# Editing an antibody Fv against the hydrolase Caur_2542

The target was Caur_2542, a UPF0173 metal-dependent hydrolase from Chloroflexus aurantiacus. Its binding site combined a largely hydrophobic loop, aromatic side chains and an acidic patch.

Target sequence: MATLGRNVTITLIGHGTFHLTTPEGRNILIDAWVDGNPVCPEPWKARVRENLAAIFVTHGHFDHIADLVDLARETGATVVCQYDMVPYLEGEGIPAAQLVGFNKGGTVTVADVRATMTTAHHSSTIYENGQIINLGTAAGYVLRFSNGFTVYHTGDTCVTMDMQIIGELYRPDLVILPIGDHFTMDPRQAAYALKLIGAKYAIPEHYGTFPILTGTPEALIEHCREFGVTTEVIALKPGESVS

Starting Fv: VH: EVQLVQSGAEVKKPGESLRISCKGSGYSFTDYYMHWVRQAPGQGLEWMGIINPSGGSTSYNQKFKGRVTISADKSISTAYLQWSSLKASDTAMYYCARLGYDFRGPFYFDYWGQGTLVTVSS VL: AIQLTQSPSSLSASVGDRVTITCSATQSVKWMHWYLQKPGQSPQLLIYLGSNRASGVPDRFSGSGSGTDFTLKISRVEAEDVGVYYCMQAFRYPYTFGQGTKVEIK

Here is the predicted structure of the unmutated complex.
Amino acid sequence: MATLGRNVTITLIGHGTFHLTTPEGRNILIDAWVDGNPVCPEPWKARVRENLAAIFVTHGHFDHIADLVDLARETGATVVCQYDMVPYLEGEGIPAAQLVGFNKGGTVTVADVRATMTTAHHSSTIYENGQIINLGTAAGYVLRFSNGFTVYHTGDTCVTMDMQIIGELYRPDLVILPIGDHFTMDPRQAAYALKLIGAKYAIPEHYGTFPILTGTPEALIEHCREFGVTTEVIALKPGESVS
Amino acid sequence: EVQLVQSGAEVKKPGESLRISCKGSGYSFTDYYMHWVRQAPGQGLEWMGIINPSGGSTSYNQKFKGRVTISADKSISTAYLQWSSLKASDTAMYYCARLGYDFRGPFYFDYWGQGTLVTVSS
Amino acid sequence: AIQLTQSPSSLSASVGDRVTITCSATQSVKWMHWYLQKPGQSPQLLIYLGSNRASGVPDRFSGSGSGTDFTLKISRVEAEDVGVYYCMQAFRYPYTFGQGTKVEIK
């Protein structure tokens, strides 16, 4: 397994949910599908709740927020999300003091993390009581840690030229991006995204959880070769960590 | 047209083995989870477990873990439910059901097989 | 596991009656699904994600509710509505069904 050597631990919880321990020892989640997630290892259901400082939310689909309200209420974690999700989440019972809403291009500091919200091209809606509720637009995040290590989580998206601008402005060390096809980038599109971004490491996500998500890390690596991309692909299994 | 066609009714004795089947057609079989649901005589529905037919991975309701085996043969678009040693308490109707995709909320079964009656009696 | 309790367990109705079936969960779920099992048939999806009618389901069927309490209503019951109605949650594993509500038409 690759070694980051930067005092950041990144664990795939399953699908699109990630647990990170920051250089200052703070625990954060990106998205919140845990208890009902078919690929989440049983021990991690308890562990994601331990000393959780923040939850960063990419968008409002069920496979990303199913456990958000429960986790936020149980742990007291700060929920960081797109501005238009805030009224919905407050109505669902997350205390206003725990909610930090902002929007694309903005930067907030939560725990020891400077988070900049980026574009992502995906829908963000939920059914409730016979209505489709608009939860704003989908988002990604550039997470800058106190020691300068930078993670770009693209969120659910297609490949977009915005990724080149993000790569140039923030120089991320590591990218987390979807490869599953059907609802997001396929492996070939994701390899091109890595070309645009230029990070040293990539962790693929959002593949294999459902049978229709047919992309594989092997296909991603193959297409990286096709495009001359030297980014090192770190394919984590659910519950596996890199640090 | 999506169809799930199950194998016919079975009459067995305690201790015998049995495998019943569910053949999917009208869709890409390997693109959808297949589930099994049990209904004991005069009783309600109980979820038994799932299979990802692409790679063969499974997950079980704890109640049925170790009592049955779920498997699939993707080359013939068929899922299976199997017992190594039947008990009289296994007498029930067994349904296969396909998990539909709608990520705006929790999942639901969009198509069901016609059911396979399994009768276990001495 | 999240337990679902339906009320009533059975009822007898006349054509044209309004029927109300409730489903209570032991934990909050966001969305409830409803299935109808007509006599001698497999279950069929009736209502999904709380209140959306499945394809071909008449508008006399409606679903509502949130949190732990959900309701299925038939505004004017018809003879073909006989069967057992089940609520179902897929919010957390294991997926669970209510015990069923048997509807007879006299």

Numbering runs sequentially along each chain rather than by an antibody scheme, and binder residues are marked heavy or light. All structures were predicted, and every binding outcome was computed from them, not measured.

Initially, the heavy chain lay against the target's T209–I212 loop, both chains met target F62 and Y127, and the light chain reached the acidic target residues D35 and D70. Each candidate was built on and compared with the baseline, the best design up to that point.

## Heavy I50G/S59G/K65Q and light S28K/F91W

Heavy I50G/S59G/K65Q with light S28K/F91W was slightly favored by the calculation and became the baseline. In CDR-L1, light S28 had no steady partner, whereas lysine formed a salt bridge with target D70. In CDR-L3, light F91 had rested on target F62 and A66; the larger tryptophan left F62 and covered D35, G36, A66 and D67.

The edited heavy positions made no lasting contacts. The pose shifted, however, and heavy D31 lost its backbone hydrogen bond to target I212. Such losses may have offset some of the gain, which could not be assigned to one edit.

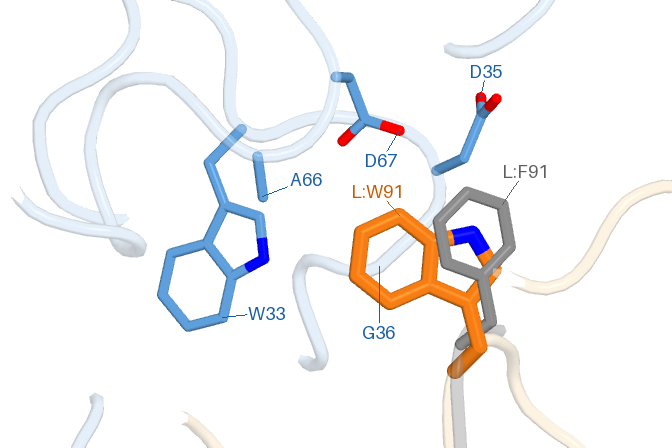
Light F91W near target W33, D35, G36, A66 and D67, with the old binder laid onto the new pose, the old side chain gray, the new one orange and target residues blue. In every panel, a dashed line is a polar contact in that particular model; some don't hold up in repeat predictions, and the text doesn't count them.

## Heavy S54R/R98K and light K30S

Computed binding went down with heavy S54R/R98K and light K30S, so the baseline stayed. In CDR-H2, heavy S54 had only grazed target P211 and T214; arginine hydrogen-bonded to the P211 backbone and lay against T214. Heavy position 98, in CDR-H3, had no steady contact either way.

Shortening light K30 removed its contact with target A66, and heavy F103 and F107 lost target Y127 and P38, respectively. These losses may have outweighed the new hydrogen bond.

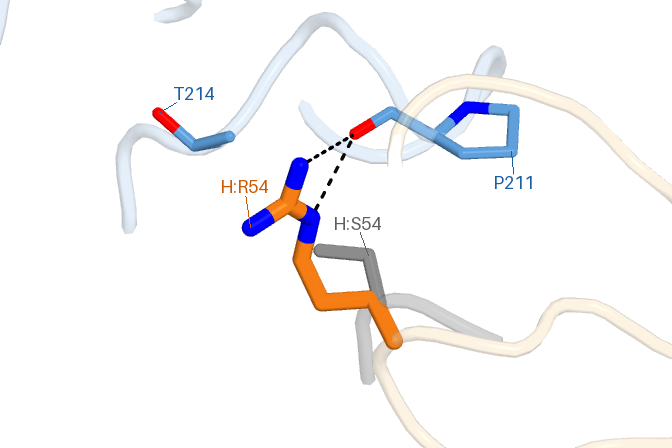
Heavy S54R beside target P211 and T214.

## Heavy Q62E/Q65K

Heavy Q62E/Q65K was computed to be about neutral and was not kept. Neither framework position engaged the target before or after, which may explain why the new charges mattered little.

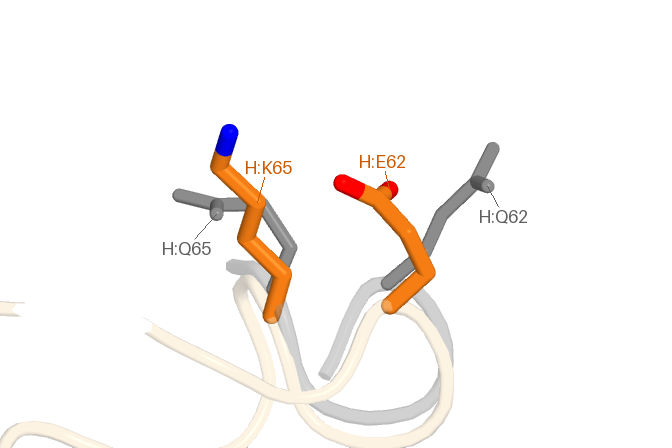
Heavy Q62E/Q65K, with no target residue close enough to draw.

## Heavy S54K and light K28S

Heavy S54K with light K28S was predicted to destabilize the complex greatly and was discarded. The edits put a long, positive side chain where serine had brushed target P211 and T214, and removed the lysine paired with target D70. The binder could not be placed reliably, so its new contacts were unknown and neither edit could be blamed alone.

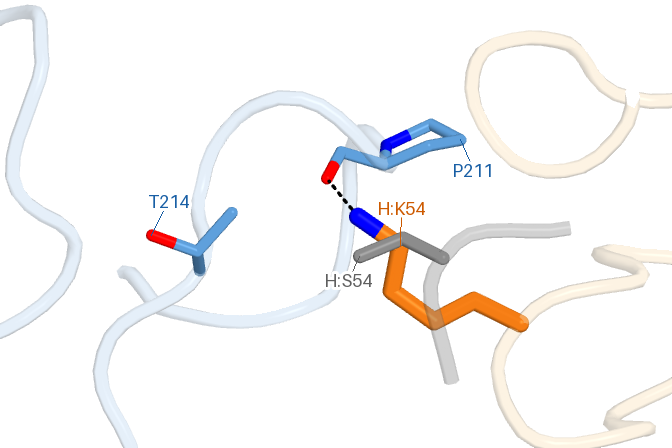
Heavy S54K with target P211 and T214.

## Heavy G59K/Q65K

The calculation favored heavy G59K/Q65K, making it the baseline. Neither lysine, at heavy 59 in CDR-H2 or restored at heavy 65 in the framework, held a contact with the target. Elsewhere, heavy P106 gained nonpolar packing against target F210. An indirect effect was plausible, but the contacts did not show how it arose.

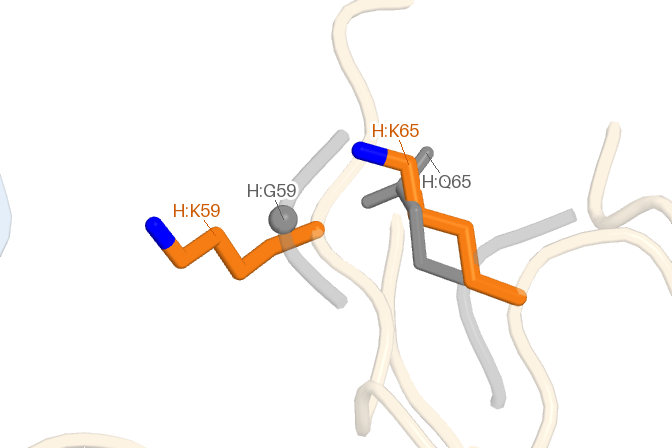
Heavy G59K/Q65K, with no target residue in drawing range.

## Heavy S54N

Heavy S54N left computed binding about the same, and the baseline stood. Asparagine turned serine's glancing contact into a hydrogen bond with the backbone of target P211, which heavy P53 now also touched. Heavy P106 lost target F210, possibly cancelling those gains.

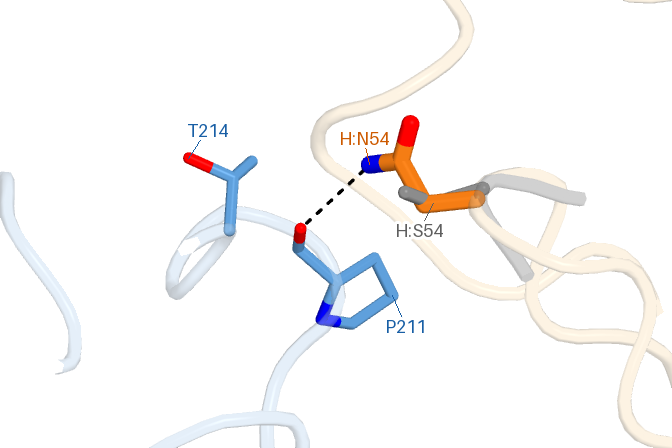
Heavy S54N next to target P211 and T214.

## Heavy S57E/K65Q

Heavy S57E/K65Q was expected neither to help nor to hurt and was dropped. Both positions, in CDR-H2 and the framework respectively, remained without a steady partner. Light K28 gained packing against target D70, while heavy P106 lost target F210.

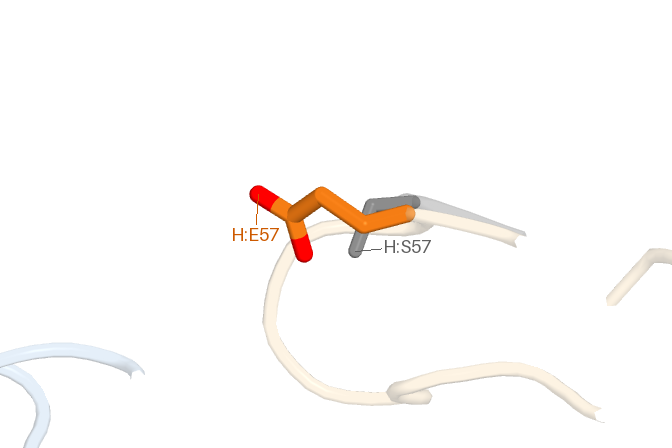
Heavy S57E, with no target residue near enough to show.

## Heavy G50E/S57E and light S55T

The calculation was indifferent to heavy G50E/S57E with light S55T, so none was carried forward. These CDR-H2 and CDR-L2 positions made no lasting contact in either form. Changes elsewhere may have balanced out: heavy K59 hydrogen-bonded to the backbone of target P38 and heavy F103 reached target I132, but heavy P106 lost target W33 and F210.

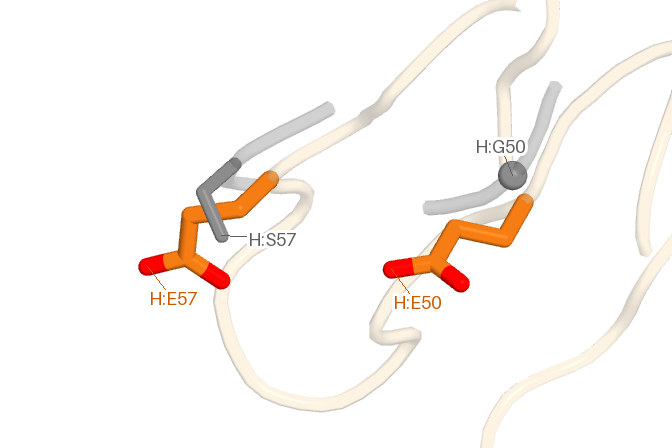
Heavy G50E/S57E, with no target residue close enough to draw.

## Heavy S54N/G55S

Heavy S54N/G55S was predicted to stabilize the complex and became the baseline. Here heavy N54 only skimmed target P211 and T214, as serine had, and heavy 55 still had no steady partner. Heavy P106 lost target W33.

Because heavy S54N alone had been neutral on the same baseline, the gain pointed to heavy G55S, alone or together with the asparagine. The contacts did not explain it, although replacing a flexible glycine may have steadied CDR-H2.

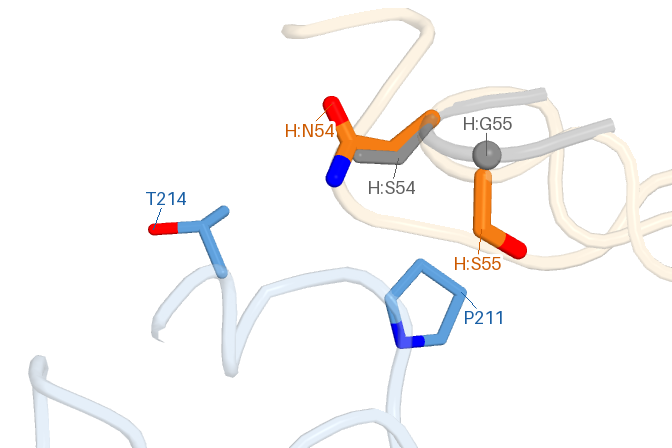
Heavy S54N/G55S near target P211 and T214.

## Heavy S28T/N54Y and light S55T

Computed binding held roughly level with heavy S28T/N54Y and light S55T, which were not retained. The tyrosine lay against target T214, which asparagine had barely reached, while neither threonine engaged the target.

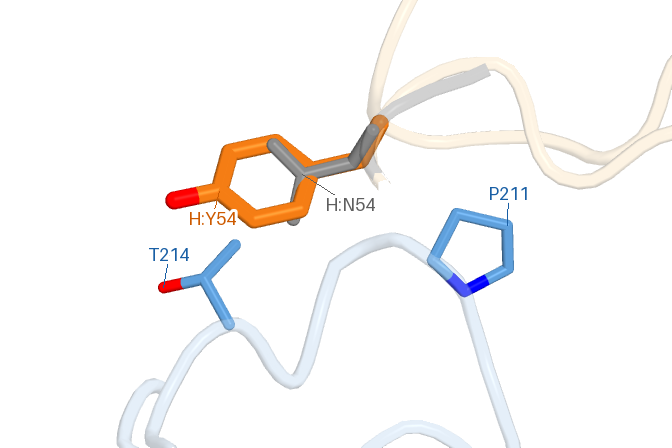
Heavy N54Y beside target P211 and T214.

## Heavy S28T

Alone, heavy S28T was computed to be neutral, leaving the baseline in place. This CDR-H1 position had no lasting contact with or without the extra methyl group. Light W91 lost target A66 and light R92 approached the like-charged target R49, at no evident cost.

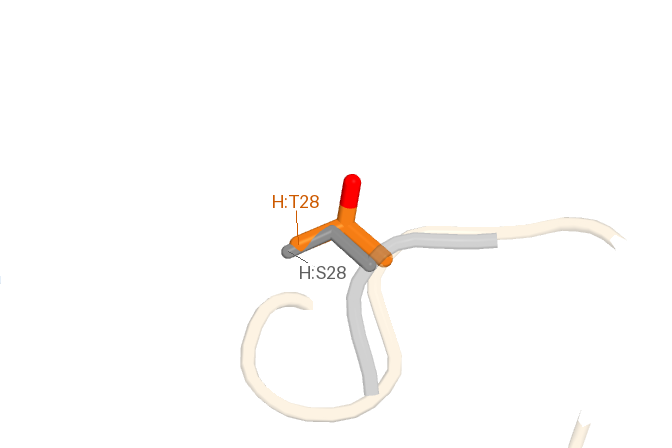
Heavy S28T, with no target residue in drawing range.

## Heavy N54Y/K65Q and light S55T

Heavy N54Y/K65Q with light S55T made little difference to predicted stability and was set aside. Tyrosine again settled against target T214, and the other edited positions stayed free of steady contacts. Heavy F103 also picked up target I132.

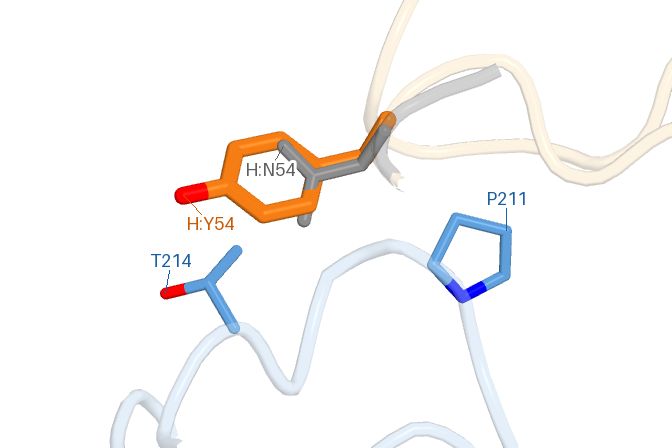
Heavy N54Y with target P211 and T214.

## Heavy N54Y

By itself, heavy N54Y was neither favored nor disfavored by the calculation, and asparagine was kept. Fuller contact with target T214 came with the loss of light W91's contact with target A66. Extra bulk here seemed tolerated but unrewarded.

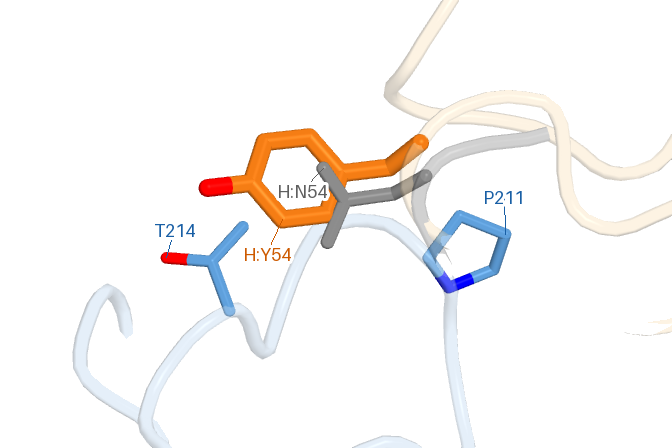
The single edit heavy N54Y near target P211 and T214.

## Heavy Y33V

Heavy Y33V was expected to hurt severely and was rejected. In CDR-H1, tyrosine had hydrogen-bonded to the backbone of target T209 and rested on P211. Valine, shorter and lacking a hydroxyl, kept only the P211 contact.

The pose shifted, and heavy Y101, F103 and F107 lost target F210, Y127 and P38, respectively. Heavy K59 also neared the like-charged target K45. New contacts, including a hydrogen bond from heavy N52 to the backbone of target G208, did not compensate. The tyrosine probably helped position the wider interface.

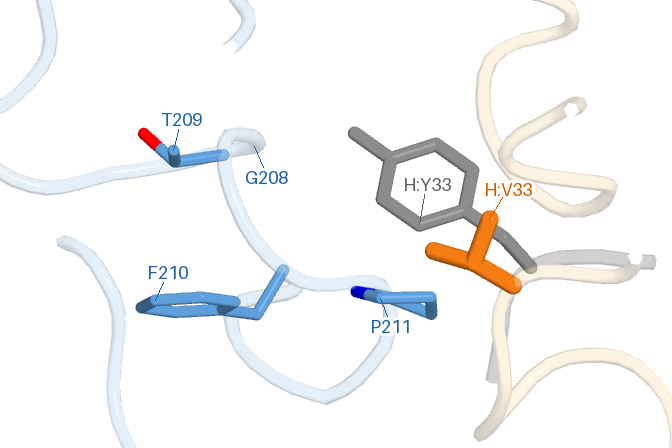
Heavy Y33V against target G208, T209, F210 and P211.

## The final design and what the predictions favored

The best design was the baseline set by heavy S54N/G55S. Relative to the start it carried heavy I50G/S54N/G55S/S59K and light S28K/F91W. Its computed binding was far better, and its interface was confidently predicted.

Final Fv: VH: EVQLVQSGAEVKKPGESLRISCKGSGYSFTDYYMHWVRQAPGQGLEWMGGINPNSGSTKYNQKFKGRVTISADKSISTAYLQWSSLKASDTAMYYCARLGYDFRGPFYFDYWGQGTLVTVSS VL: AIQLTQSPSSLSASVGDRVTITCSATQKVKWMHWYLQKPGQSPQLLIYLGSNRASGVPDRFSGSGSGTDFTLKISRVEAEDVGVYYCMQAWRYPYTFGQGTKVEIK

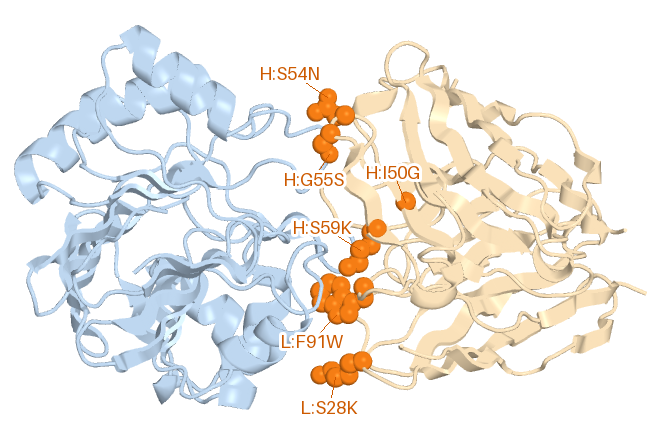
The whole final complex, with the target pale blue, the binder pale orange and side chains that differ from the start as orange spheres.

The predictions favored ring-shaped side chains against the target's prolines and aromatics. The clearest case was heavy Y33, which both covered target P211 and hydrogen-bonded to T209. In CDR-H3, heavy Y101, F103, R104, P106 and F107 covered target F210, Y127, F62 and P38, though none was varied. At the acidic patch, the favored design had a positive light K28 opposite target D70, light R92 opposite target E42, and a broad light W91 across target D35, G36, A66 and D67; their separate contributions were untested.

In CDR-H2, the calculation preferred heavy N54 with S55, and heavy K59 alongside framework K65, despite little direct contact. It argued against shrinking heavy Y33 to valine. Less certainly, since the edits came in groups, it disfavored a long positive residue at heavy 54 and the loss of light K28 or K30. An added hydrogen bond or packing contact at heavy 54 was not enough to raise computed binding.